# Designing a minibinder for a bacterial carrier domain-containing protein

The target is a carrier domain-containing protein from bacteria.

Target sequence: MGADDRELAAMILGFLRNELALDVAQIGEHSALVTTGILDSAGLVRLAALLERRLRIRIPDRDINAENFDTIRRIQTYVKHRAPG

Starting binder: PPPSAAEVMAYFVRLFGGDRPPSKEEQRELERQLRELGPEQWEELFERGAALSRELRRYFVVFVGNLLEKEDPAALALFNRFFAGADDDADDDQ

All structures and binding effects here are predicted by computation, not measured.

## Q27G, Y59K and V62L

Q: Do Q27G, Y59K and V62L impair predicted binding?

A: Yes, severely, and the mutant has no reliable bound pose. In the starting binder, Q27 hydrogen-bonds to target D40, while Y59 and V62 on helix 4 cover target A42, V45, S41 and I64. Losing the hydrogen bond, putting charge on a largely nonpolar patch or crowding it with leucine could each be responsible. The starting design remains the current lead.

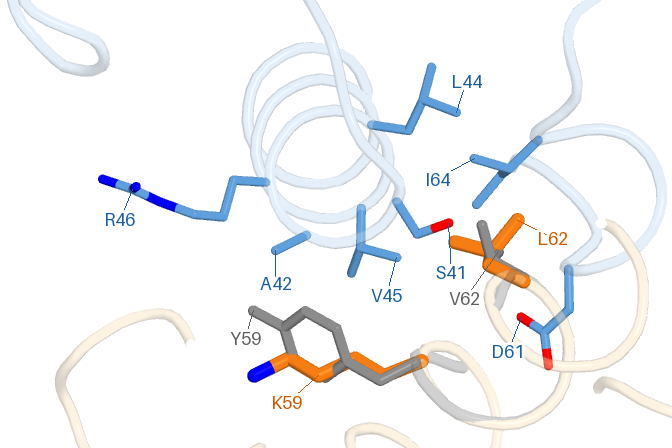
V62L and Y59K overlaid on the starting pose near target S41, A42, V45 and I64, with old side chains gray, new ones orange and target residues blue. Only one of the repeated predictions is pictured each time, with dashes for its possible hydrogen bonds; the text goes by what most predictions agree on, which may be fewer bonds.

## V62K

Q: Should V62K go into the affinity-maturation round?

A: No; it is predicted to undermine binding badly. The binder's valine nestles against target S41, V45 and I64, and with lysine no convincing complex forms. A long, charged side chain probably cannot be buried there.

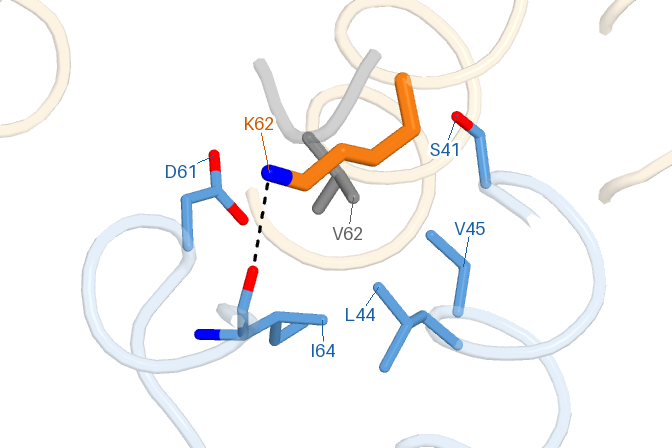
V62K beside target S41, L44, V45 and I64.

## P21A, F63Y and F83I

Q: Would P21A, F63Y and F83I strengthen the modelled grip?

A: No, they weaken it in the model. Binder Y63 rests on target S41 as phenylalanine did, but loop residue 21 loses its light touch on target A42 and R46. On helix 5, residue 83 no longer brushes target R62, and N80 loses its hydrogen bond to that arginine. These peripheral losses may add up.

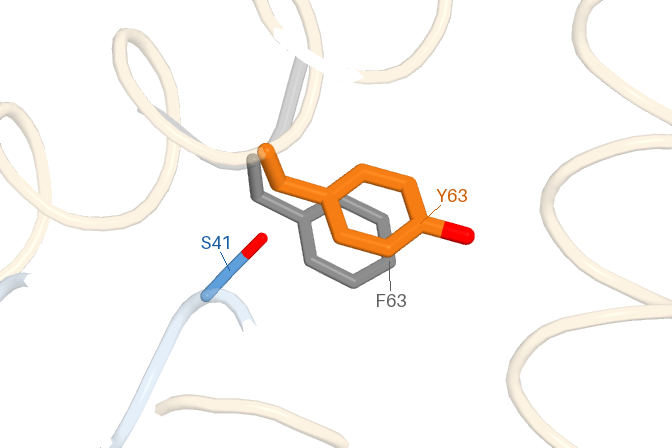
F63Y next to target S41.

## F16T, R58M and Y59E

Q: Do F16T, R58M and Y59E hurt computed binding?

A: Yes, predicted binding falls sharply, leaving no dependable pose. Binder R58, on helix 4, forms salt bridges with target E52 and D61 and hydrogen-bonds to the target's I59 backbone, chemistry that methionine cannot supply. The other changes strip the aromatic rings from target A42, so the blame may be shared.

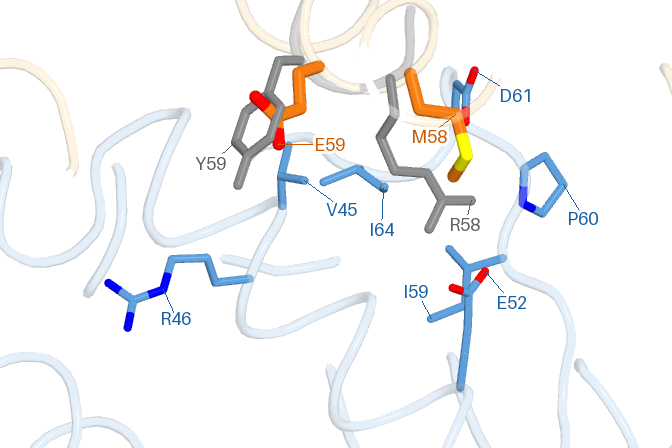
R58M and Y59E overlaid on the starting pose near target V45, E52, I59 and D61.

## P21A, R58F and N80Q

Q: Are P21A, R58F and N80Q worth taking into affinity maturation?

A: No; they are expected to damage binding heavily, and the model cannot place the mutant with confidence. Phenylalanine might mimic the packing of binder R58 on target V45 and I64, but offers the nearby acids no charge. N80Q also alters the binder's hydrogen-bond partner for target R62.

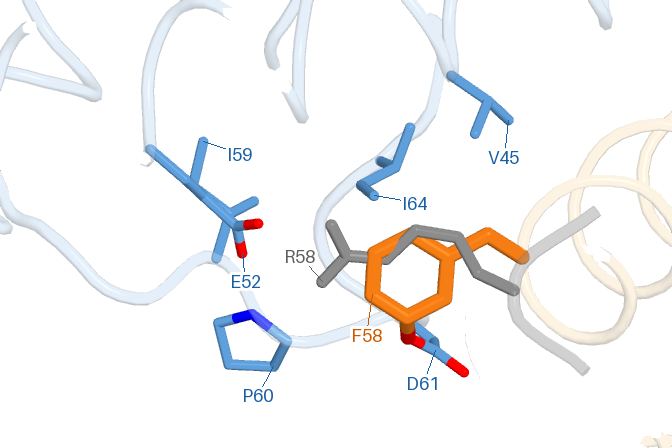
R58F among target V45, E52, D61 and I64.

## N66V

Q: Would N66V tighten the predicted hold on the target?

A: Yes, it strengthens predicted binding, and this mutant becomes the current lead. The binder's helix 4 asparagine only grazes target S41, L44, I64 and N65. Valine also touches lightly, but reaches target V34 and may suit these partly greasy surroundings better. Nearby, binder E69 gains packing on target A66 and hydrogen bonds to the target backbone at A66 and E67, so the benefit could be indirect.

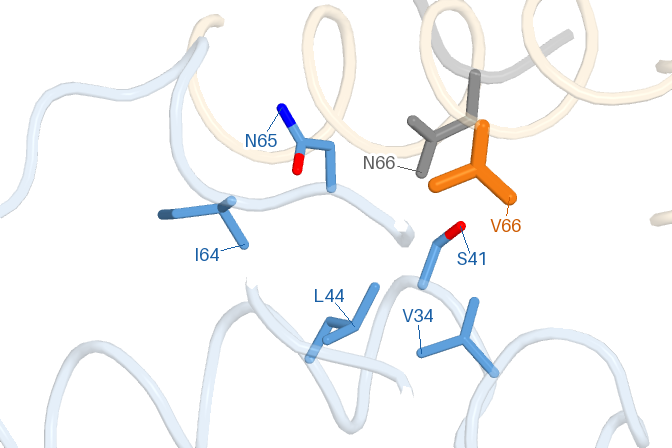
N66V with target V34, S41, L44, I64 and N65.

## Q27L, L78M and A86D

Q: Do Q27L, L78M and A86D impair modelled binding?

A: Yes, binding is predicted to suffer. In the current lead, Q27 on helix 2 merely skims target D40, and leucine does the same. Binder residue 78 makes no lasting contact either way, and D86 just brushes target P60 and R62. The contacts do not explain the decline.

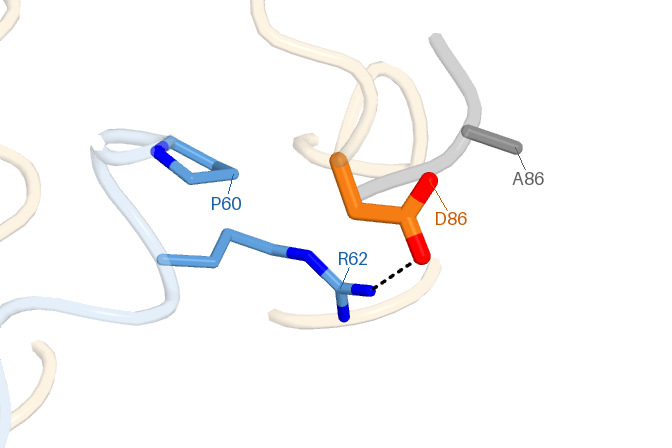
A86D near target P60 and R62.

## Q27Y, L67F and A86D

Q: Should Q27Y, L67F and A86D join the maturation round?

A: Yes; they are predicted to boost binding, and all are kept in the current lead. Where glutamine hardly meets target D40, binder Y27 packs against it and hydrogen-bonds to the target's A42 backbone. A ring with a hydroxyl can do both jobs, unlike leucine. Binder F67 and D86 make no sustained contact, so tyrosine is the likeliest contributor, though it is not tested alone.

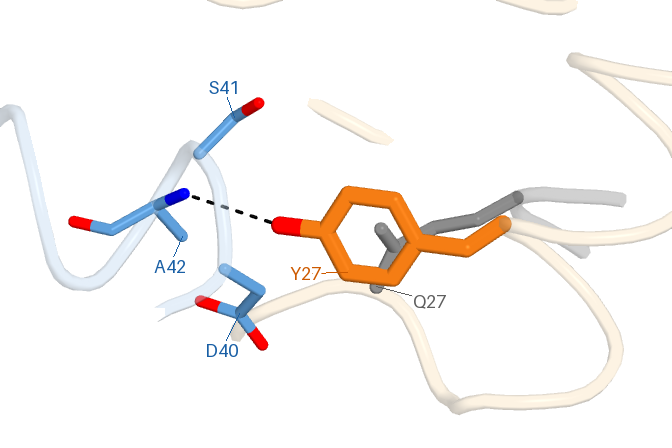
Q27Y with target D40, S41 and A42.

## E69L, A74G and N80R

Q: Would E69L, A74G and N80R firm up the computed grip?

A: No, the predicted grip loosens. Leucine at binder position 69 cannot keep glutamate's hydrogen bonds to the backbone of target A66 and E67. Binder R80 gains a salt bridge with target E67 but gives up packing on target R62. Glycine at binder position 74, away from the target, may also destabilize helix 5.

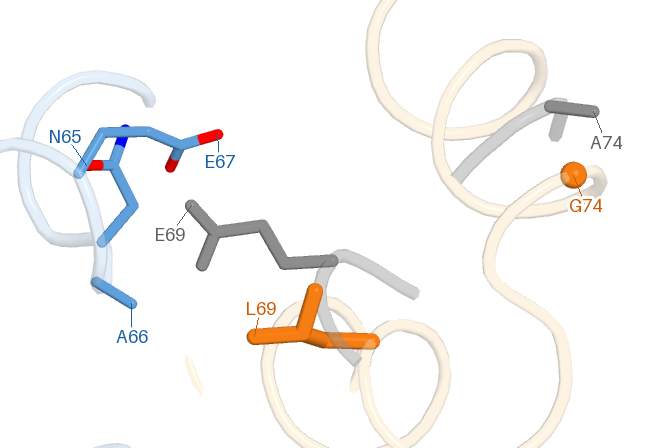
E69L and A74G, with target N65, A66 and E67.

## V61N, V62M and V66M

Q: Do V61N, V62M and V66M harm predicted binding?

A: Yes, greatly; no trustworthy pose emerges. These helix 4 valines all pack on the target: V61 on D61, V62 on S41, L44, V45 and I64, and V66 on V34. Longer methionines and a polar asparagine plausibly spoil a close fit.

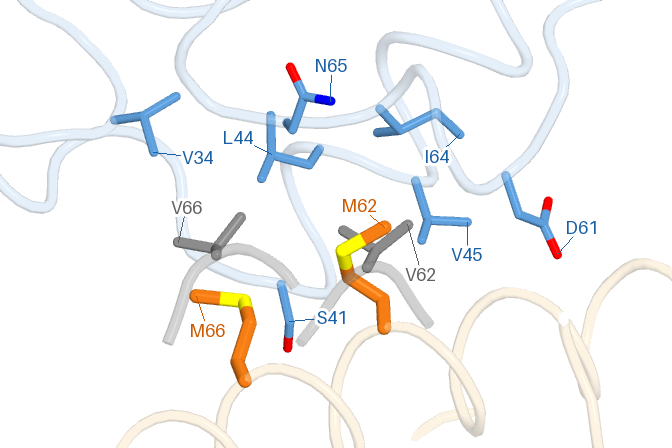
V62M and V66M facing target V34, S41, L44, V45 and I64.

## R58K

Q: Does R58K belong in the affinity-maturation round?

A: No; it is predicted to reduce binding. The binder's lysine still packs on target V45 and pairs with target D61. It loses the target's E52 salt bridge, I59 backbone hydrogen bond and I64 packing. Positive charge alone seems insufficient, since arginine's broad, forked tip can engage several partners at once.

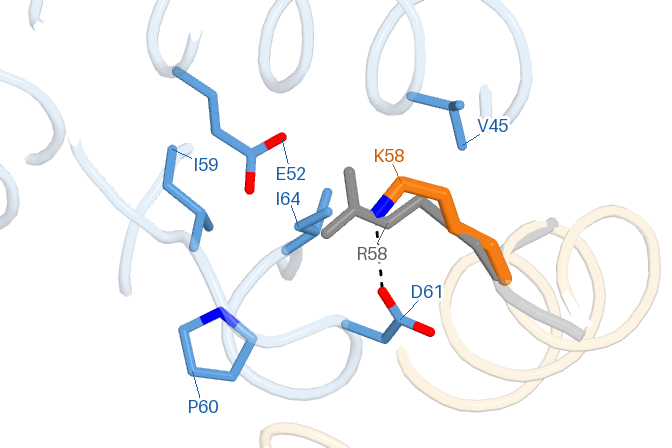
R58K with target V45, E52, I59, D61 and I64.

## R57Q, R58Q and E69Q

Q: Would R57Q, R58Q and E69Q strengthen the modelled grip?

A: No, it is predicted to be far weaker, with no credible complex. Binder R57 only grazes target D61, and E69Q would relieve a like-charge approach to target E67. Neutralizing binder R58 between target E52 and D61 is the most plausible cause, although the changes are not separated.

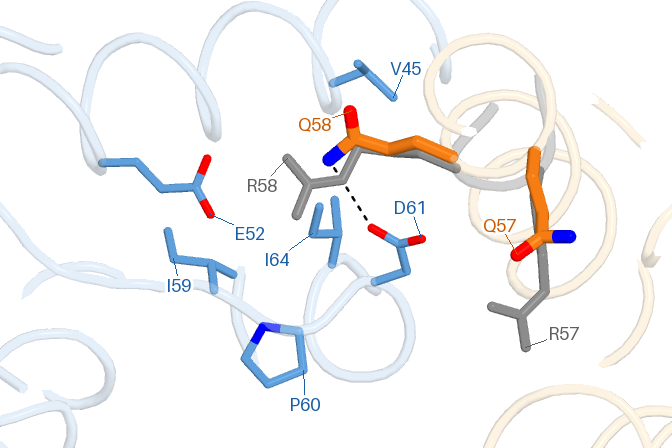
R58Q and R57Q near target E52, I59 and D61.

## G38S, E43L and A51R

Q: Do G38S, E43L and A51R impair computed binding?

A: No, they improve predicted binding and pass into the current lead. Binder position 38 lies in a loop, and 43 and 51 lie on helix 3. None touches the target consistently before or after, so contacts cannot account for the gain. An effect on the binder's own fold is possible.

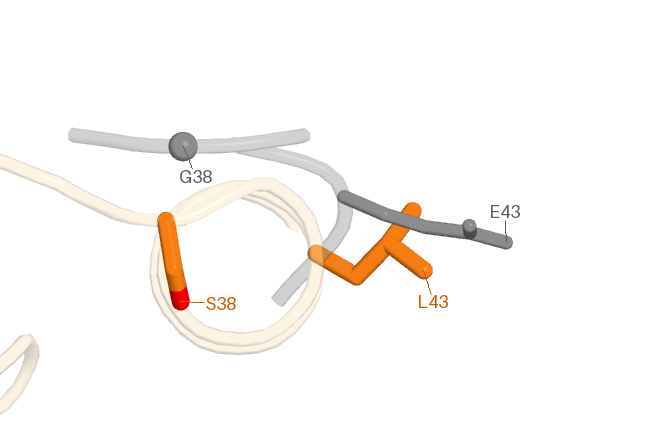
G38S and E43L, with no target residue near enough to draw.

## R58E

Q: Should R58E go forward for maturation?

A: No; predicted binding drops steeply, and the mutant finds no assured pose. Glutamate puts negative charge where the binder's arginine bridges target E52 and D61, probably turning attraction into repulsion.

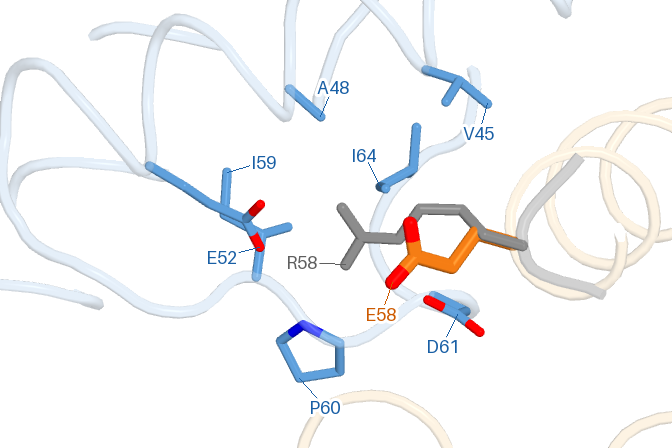
R58E overlaid on the current lead's pose near target E52, I59 and D61.

## R58M, V62K and E69M

Q: Would R58M, V62K and E69M improve the predicted hold?

A: No, they weaken it drastically in the model, and the pose becomes uncertain. The methionines cannot reproduce binder R58's salt bridges or binder E69's hydrogen bonds. Lysine again faces the nonpolar patch around target V45, and that change alone was enough to lose the pose earlier.

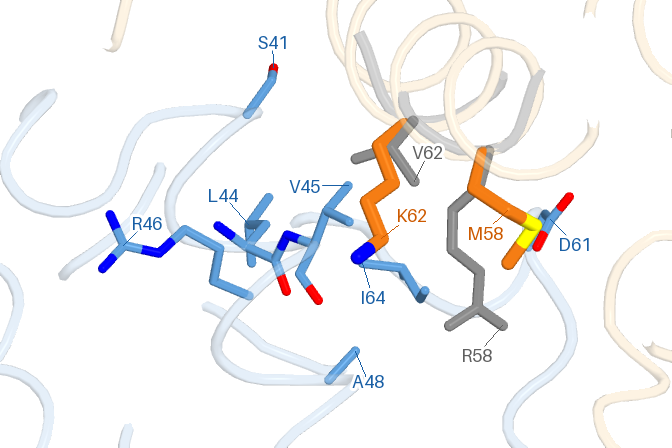
V62K and R58M overlaid on the current lead's pose near target L44, V45, D61 and I64.

## G18A, V66N and E69V

Q: Do G18A, V66N and E69V compromise modelled binding?

A: Yes, predicted binding is impaired. Restoring the binder's N66 gives up the light contact with target V34, and V69 loses the hydrogen bonds to the target backbone at A66 and E67. Binder N80 also slips off target R62, while loop residue 18 still makes no regular contact. Undoing the gains that came with N66V is a reasonable explanation.

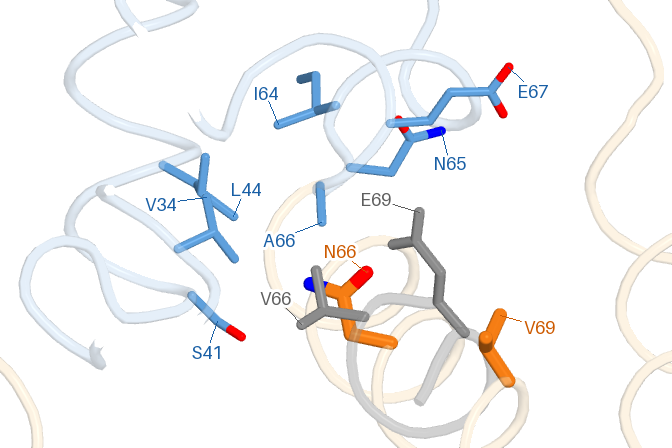
V66N and E69V with target V34, N65, A66 and E67.

## What this target wants from a binder

The best design carries Q27Y, G38S, E43L, A51R, N66V, L67F and A86D. It is predicted to bind far better than the start, with a confidently modelled interface.

Final binder: PPPSAAEVMAYFVRLFGGDRPPSKEEYRELERQLRELSPEQWLELFERGARLSRELRRYFVVFVGVFLEKEDPAALALFNRFFAGDDDDADDDQ

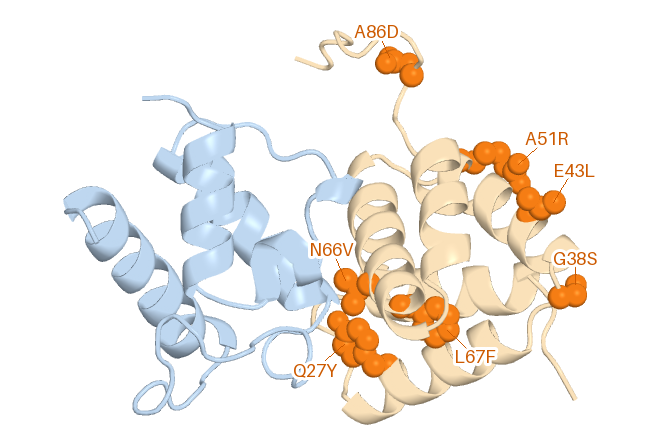
The final complex, with the target pale blue, the binder pale orange and side chains that differ from the start as orange spheres.

The predictions favor an interface built on binder helix 4. Position 58 needs arginine to reach target E52, D61 and the I59 backbone, and position 62 suits a compact, nonpolar valine against target S41, L44, V45 and I64. Around them, binder Y59 covers target A42 and V45, binder F63 rests on target S41, and binder R54 and V61 meet target D61.

At the edges, the models prefer valine at binder position 66 near target V34. With less direct evidence, they favor binder E69 against the target's A66 and E67 backbone, and binder Y27 against target D40 and the S41 and A42 backbone. Binder N80 and the backbone of binder A84 hold target R62.

The predictions argue against replacing binder R58, even with lysine and especially with an acid, and against lysine at binder position 62. Longer nonpolar residues at 62, charges at 59 and nonpolar residues at 69 also look unfavorable, though these appear only alongside other changes.